# Designing a nanobody against a chemoreceptor zinc-binding domain

Our target was a chemoreceptor zinc-binding domain-containing protein from Pseudomonadota.

Target sequence: MDFDAAIAAHADWKVNFRIALATHSTVDAQRACSDKICVLGHWLHGEARSKLAGDKTYLQCVEAHRDFHEAAGEVAGAINRRDFQRAADMIDVGSKFHDASMRVAVAVRRLKTLAPA

Starting nanobody, numbered sequentially along the chain: AVQLQASGGGFVQPGGSLRLSCAASGFTDSIRGMGWFRQAPGKEREFVSYIRWSGGSTYYEDSVKGRFTISRDNSKNTVYLQMNSLRAEDTATYYCAAKTGPLIIAGDKIYWGQGTQVTVSS

Predicted starting complex, target first:
Amino acid sequence: MDFDAAIAAHADWKVNFRIALATHSTVDAQRACSDKICVLGHWLHGEARSKLAGDKTYLQCVEAHRDFHEAAGEVAGAINRRDFQRAADMIDVGSKFHDASMRVAVAVRRLKTLAPA
Amino acid sequence: AVQLQASGGGFVQPGGSLRLSCAASGFTDSIRGMGWFRQAPGKEREFVSYIRWSGGSTYYEDSVKGRFTISRDNSKNTVYLQMNSLRAEDTATYYCAAKTGPLIIAGDKIYWGQGTQVTVSS
């Protein structure tokens, strides 16, 4: 698992939402709201589940990642309903999405340090 | 290897102008669009401007509308940002970004340049 790439990919969601807001484009809400189809999600619900079952750091990462995608799905829904001001507010500092994004980055970084080689 | 090389930053007085450029190389997929983000010390990276490669539609953050102009040269895979009427609050490191995936597929990889410093001293 490339944990640094996973952190970067999740940080890219905010950038992609900003571009979608600026261009008034739709986004893939199904992909945004699913914690199982991104590279990290596939690993968390596959190999990592088997090898790290019951590990507290693993379980915290699963929760943070699910919360992130729940928030991302809400943002994507607002964008697709063309509620662009609400979507902009939903990704700003202090929002559910911003807080979840920070928690995913922290959780993946912790998991990286506890799952060497 | 994918590279985005940004240049054109510098020191100017308020009301001055700068022109940034960013040349893209090493892309195996077609560029769908390019843009500029900026980051002041202690702040999050914020959107400035974006241009679609097809059709050339341009987009701007409200605070720079009427002052900044984004343009492109598709033959050189290069994007430009003409910055006029610069203000102290425009002081930041400006990063160019490129996107190869469709805008409607969230989570597509964003490619970033090293950045170029813009300082507007009052």

Every structure and binding outcome here was computed, and none was tested by experiment.

## The CDR loops and target W13 to R31

The first candidate carried I104V and A106M in CDR3, and the pair was predicted to be tolerated. Where A106 had rested on target W13, methionine also reached N16, F17 and V27. But V104 gave up isoleucine's contact with target T26 and its backbone hydrogen bond to D28, and binder E44 lost its bond to target H98. Perhaps these changes cancelled out. The starting design remained our baseline.

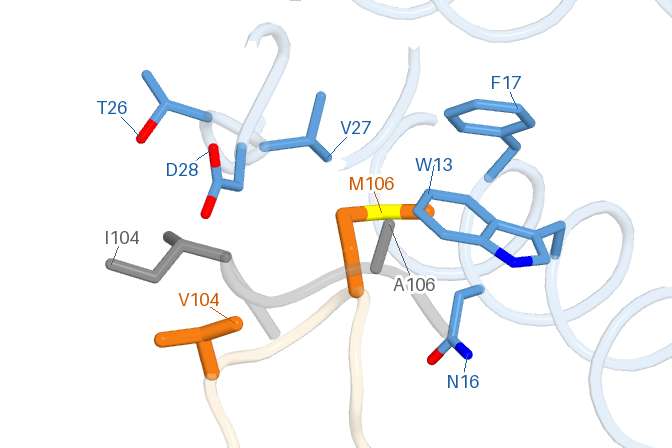
A106M and I104V near target W13, F17, V27 and D28, with old side chains gray, new ones orange and target residues blue. The close-ups each come from a single predicted structure, whose polar contacts are dashed; the description keeps to bonds found in a majority of the models.

Next came Y59D in CDR2 and G107M in CDR3, and computed binding went down sharply. Y59 had lain against target A22 and T23, while G107 had only grazed W13 and N16. The candidate could not be placed reliably, so we could only suspect the lost aromatic surface or crowding where glycine had been. Neither mutation was kept.

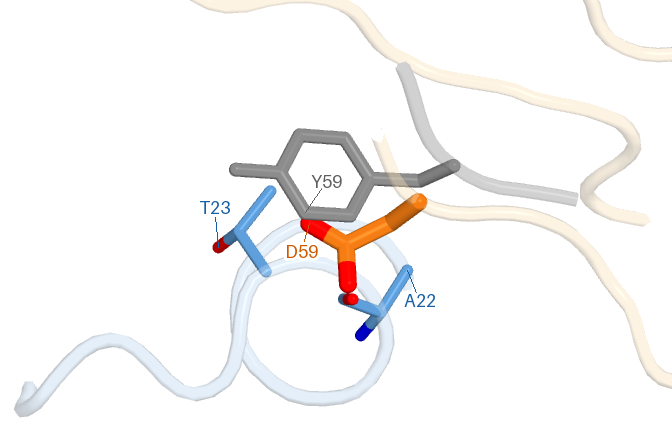
Y59D beside target A22 and T23.

R52L in CDR2, together with I105Y in CDR3, was predicted to be advantageous. I105 had merely brushed target D28 and R31, whereas tyrosine settled against W13 and R31, both good partners for an aromatic ring. Framework W112 also gained a hydrogen bond to target D12. These gains may have outweighed the loss of R52's bond to target S25 and of binder Y50's contact with target T23. This candidate became the baseline.

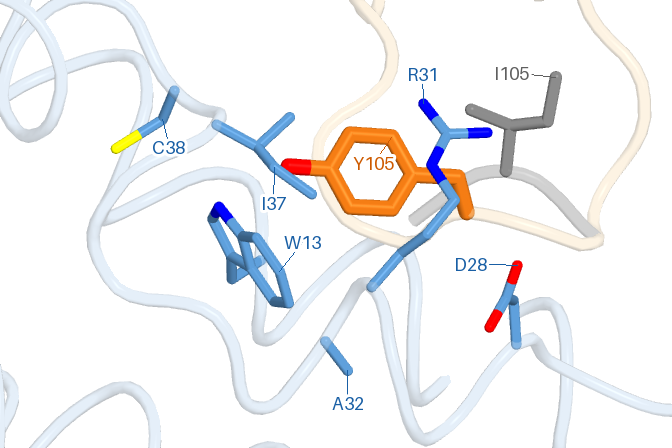
I105Y among target W13, D28, R31 and I37.

The CDR3 pair K99Y and Y105M brought a large predicted loss. It removed the lysine that hydrogen-bonded to target N16, along with the ring lying on W13 and R31. Either removal could have mattered, but no dependable model of the complex emerged, and we kept the baseline.

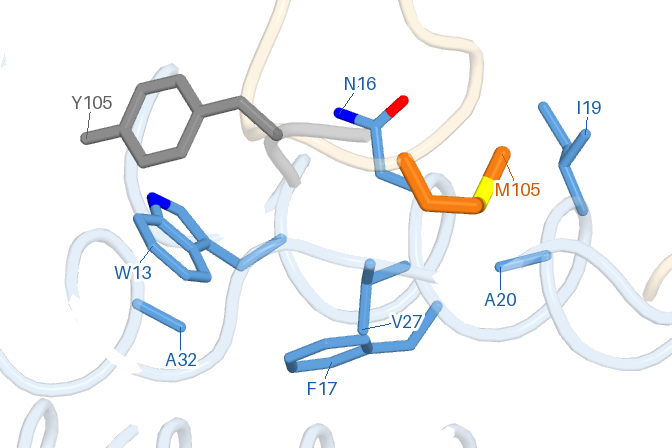
Y105M, overlaid on the earlier pose, near target W13, N16 and V27.

Combining Y50R in CDR2 with A106L, D108E and I110M in CDR3 was predicted to be very damaging. In the baseline, Y50 touched target I19, A106 and D108 made backbone hydrogen bonds to target N16, and I110 covered target D12, V15 and N16. A charge beside hydrophobic I19 may have been unwelcome, though the binding geometry was too uncertain to say. The set was dropped.

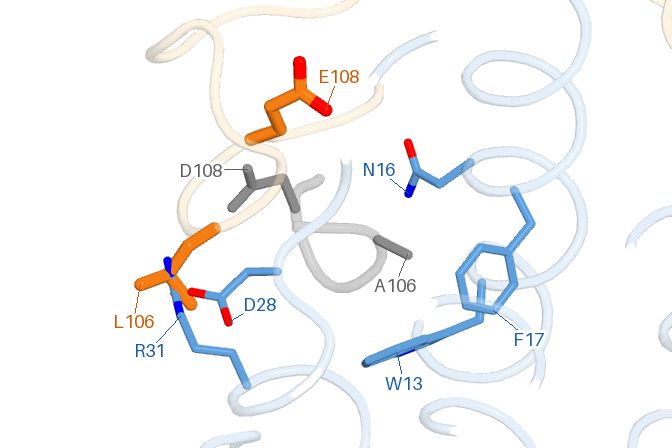
A106L and D108E, overlaid on the earlier pose, near target W13, N16 and F17.

With Y50W, I104V, Y105N and I110F, computed binding went down. W50 still met target I19, V104 added packing on target V27 and D28, and F110 kept isoleucine's partners while gaining target I19 and a backbone bond to D12. N105, however, left target W13 and R31 and only skimmed N16. Losing the tyrosine was a plausible cause, although it was not tested alone. The baseline stood.

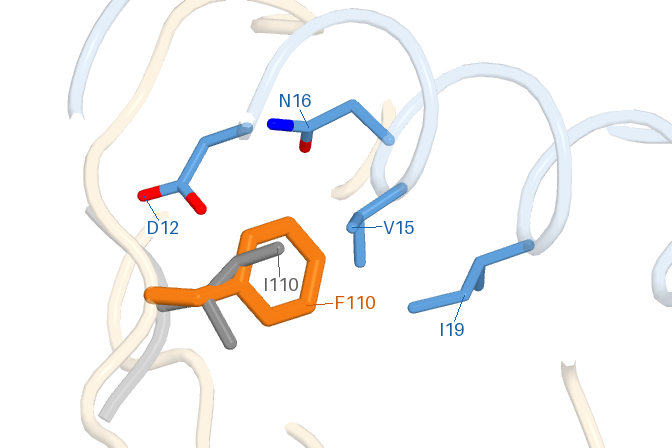
I110F against target D12, V15, N16 and I19.

## CDR3 between target N16 and D28

I104N and A106N were predicted to impair binding. Position 104 traded its backbone pairing with target D28 for a hydrogen bond to the T26 backbone. Position 106 lost target W13, F17 and its bond to N16, ending up in faint contact with R31. Polar amides probably suited this largely hydrophobic patch poorly, and neither went forward.

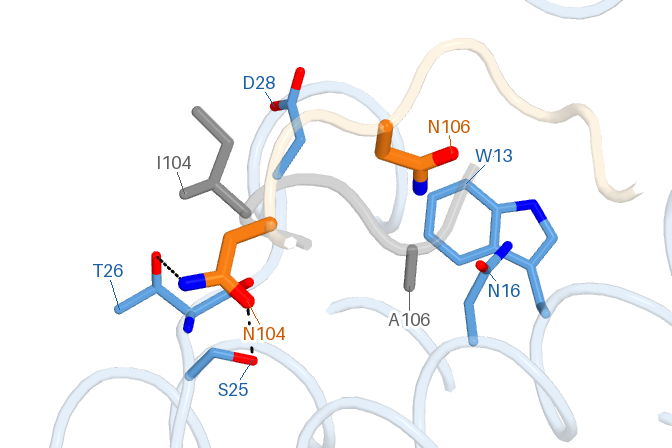
A106N and I104N near target W13, N16, T26 and D28, with the old binder overlaid on the new pose.

Then I104V and A106M returned, now alongside L52 and Y105, and gave a predicted gain. M106 retained alanine's contacts with target W13 and F17 and its backbone bond to N16, while its longer, flexible side chain spread over N16, A20 and V27. V104 leaned on target V27, and binder L103 eased off target T23. Unlike in the first candidate, the backbone pairing with target D28 survived, which may explain why the same mutations fared differently. We had a new baseline.

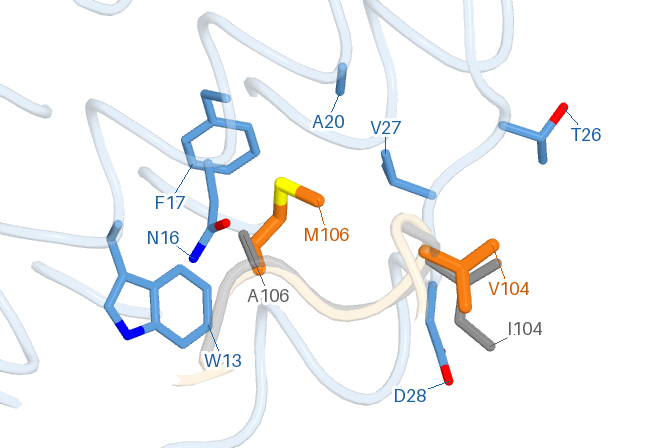
A106M and I104V with target W13, N16, F17, A20, V27 and D28.

W53I in CDR2 and D108T in CDR3 left computed binding about level. Neither residue at 53 held a steady contact, and threonine at 108 preserved the hydrogen bond to target N16, as one might expect of a bond made by the backbone. Binder V104 picked up target T26, but the baseline did not change.

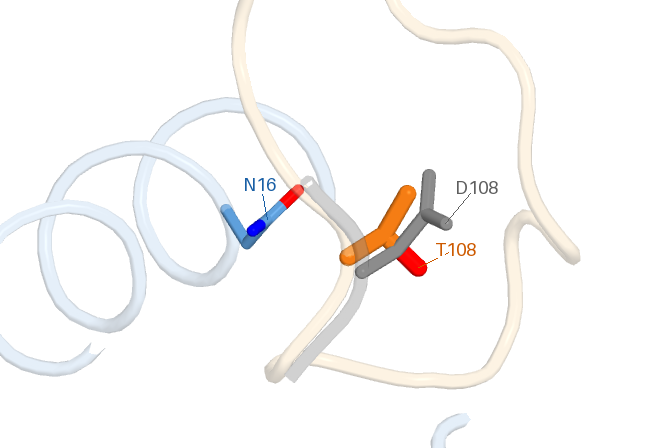
D108T beside target N16.

V104I, Y105I, M106K and I110T together were predicted to impair binding severely. The nanobody shifted: I104 took over methionine's patch on target W13, N16, F17 and V27, and K106 went to target R31 and I37. I105 and T110 made only glancing contacts, and the backbone bonds to target D28 and N16 disappeared. The cost of burying a lysine may have helped displace the loop. We kept none of these.

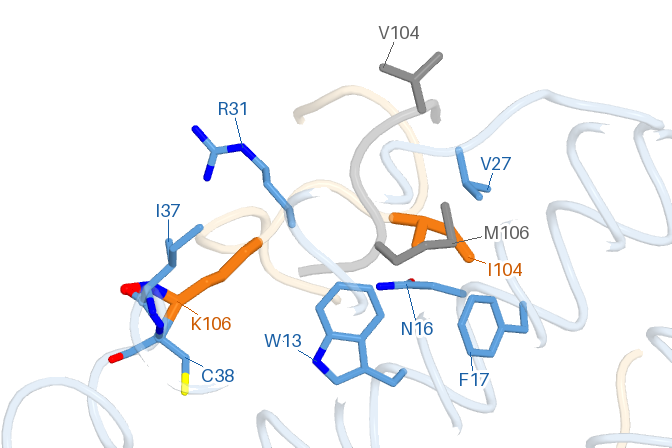
M106K and V104I near target W13, F17, R31 and I37, with the old binder overlaid on the new pose.

The candidate bearing Y50F, Y59L, L103Y and Y105W showed a steep predicted loss. The three replaced tyrosines had touched target I19, the A22–T23 stretch and R31, respectively, while L103 had sat loosely by target I19, T23, S25 and V27. Larger rings might have crowded CDR3, but without a trustworthy pose the cause stayed open. The baseline held.

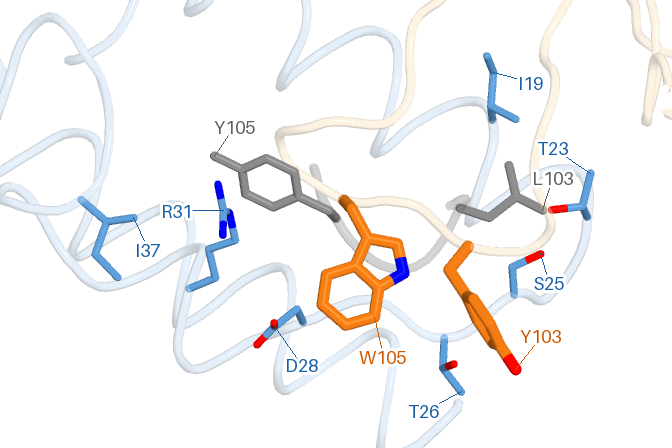
Y105W and L103Y near target I19, T23, D28 and R31.

Y105I and M106A, both returns to starting residues, were predicted to be damaging. Alanine surrendered methionine's broad packing and its bond to target N16. I105 left target R31 for N16, A20 and V27 and paired with the backbone of T26 and D28, while binder V104 lost its own D28 bond. Even with binder E44 bonding to target H98 again, the rearrangement apparently could not compensate, so Y105 and M106 stayed.

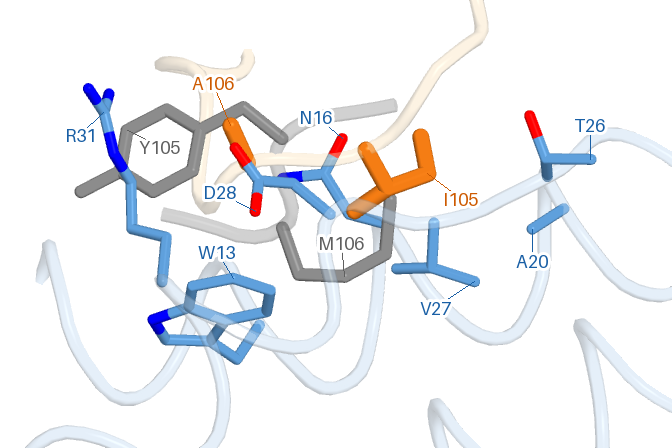
M106A and Y105I among target W13, N16, T26, D28 and R31.

Computed binding went far down with G55D, V104I, M106A and D108G. Position 55, in CDR2, had no stable partner before or after. The three CDR3 positions kept only fleeting contacts, losing their backbone bonds to target D28 and N16, though binder Y50 regained target T23. Removing methionine while adding a flexible glycine plausibly loosened the loop. This candidate was set aside.

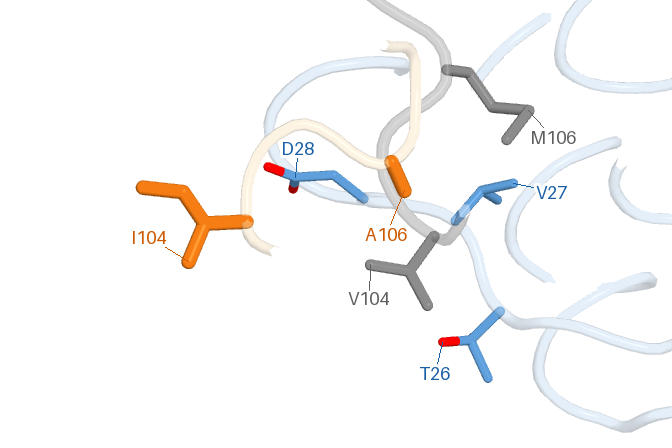
M106A and V104I near target T26, V27 and D28, with the old binder overlaid on the new pose.

## The target helix around N16, I19 and A20

Y50M with M106F produced a large predicted loss. M50 stayed on target I19, and F106 kept most of methionine's partners except target A20. Yet the backbone bonds from binder 106 and 108 to target N16, and from 104 to target D28, all vanished. A rigid ring may have filled the patch while holding the main chain out of position. The baseline was retained.

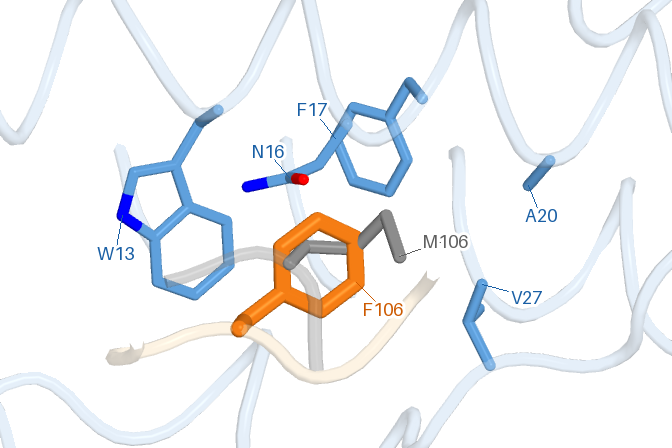
M106F against target W13, N16, F17, A20 and V27.

R32Y, W53I, K99R and L103I were predicted to improve binding. Positions 32, in CDR1, and 53 made no lasting contact either way, and R99 maintained lysine's hydrogen bond to target N16. The clearest change was at 103, where a loosely placed leucine gave way to an isoleucine seated on target N16, I19 and A20. Binder Y50 regained target T23 and Y105 regained target W13, while M106 let go of A20. Isoleucine's earlier branch may have fitted the helix better, but the credit belonged to the whole set, which became the baseline.

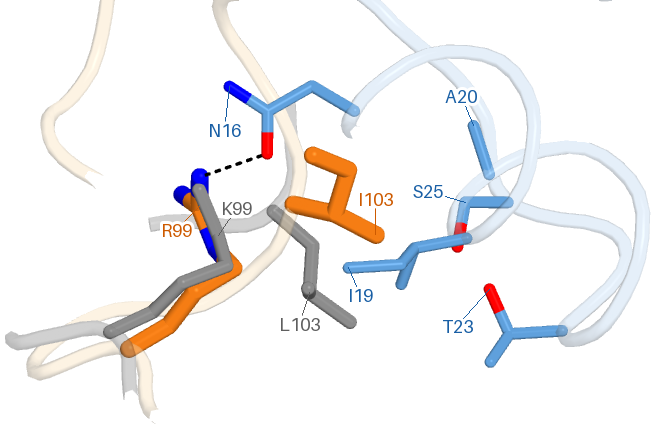
L103I and K99R beside target N16, I19 and A20.

I103L and I110L, each a swap between isomers, were predicted to be highly damaging. L103 kept the helix contacts and added target S25, while L110 held target D12 and V15 but lost N16. Farther along the loop, V104 touched target D28 without its backbone bond, and Y105 came away from target W13 and R31. A small change in branching seemed to travel through CDR3, although we could not tell from which position. Both isoleucines stayed.

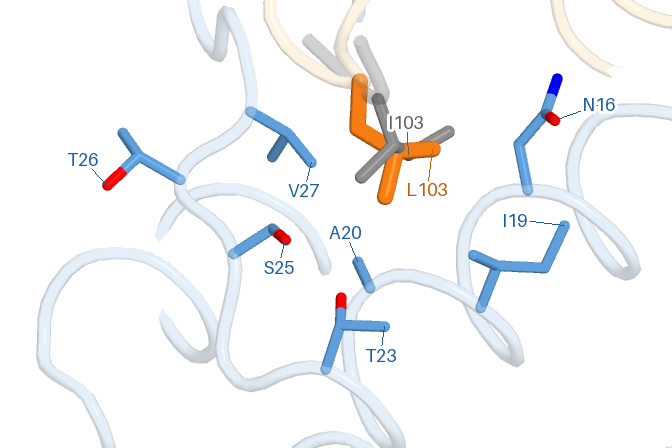
I103L near target N16, I19, A20 and S25.

## The interface as a whole

The best design was the baseline carrying R32Y, R52L, W53I, K99R, L103I, I104V, I105Y and A106M. Its interface was modelled with confidence, and its predicted gain over the start was large.

Final sequence: AVQLQASGGGFVQPGGSLRLSCAASGFTDSIYGMGWFRQAPGKEREFVSYILISGGSTYYEDSVKGRFTISRDNSKNTVYLQMNSLRAEDTATYYCAARTGPIVYMGDKIYWGQGTQVTVSS

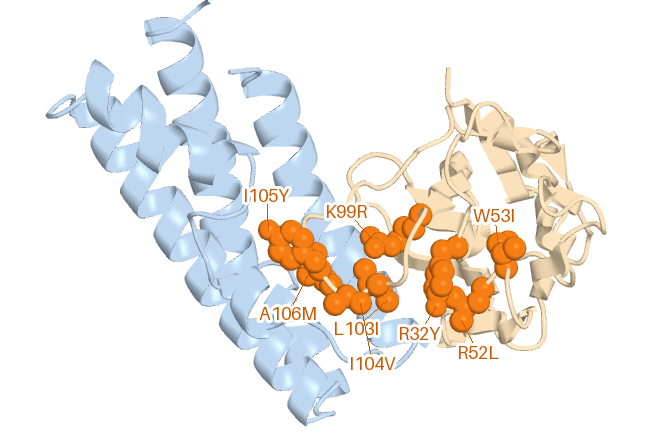
The final complex, with the target pale blue, the binder pale orange and side chains that differ from the start as orange spheres.

So what did this target want? The predictions favored hydrophobic cover along its helix: binder F37, I110 and W112 on target V15, F37 and Y50 on target I19, and F47 and Y59 around target A22. Polar contacts accompanied that cover, with binder E44 forming a salt bridge to target K14, W112 bonding to target D12, and lysine or arginine at 99 bonding to target N16.

In CDR3, they favored isoleucines at 103 and 110, a small branched residue at 104, tyrosine at 105 against target W13 and R31, and flexible methionine at 106 across target W13, F17 and V27. These side chains appeared to work best when the backbone could still bond from 104 to target D28 and from 106 and 108 to target N16. Position 108 accepted threonine as well as aspartate.

Because mutations always came in groups, the warnings were tentative. The predictions disfavored candidates that replaced Y50, Y59, Y105 or I110, or put a polar, charged or aromatic residue at 106, and extra packing seldom made up for a disturbed CDR3 backbone.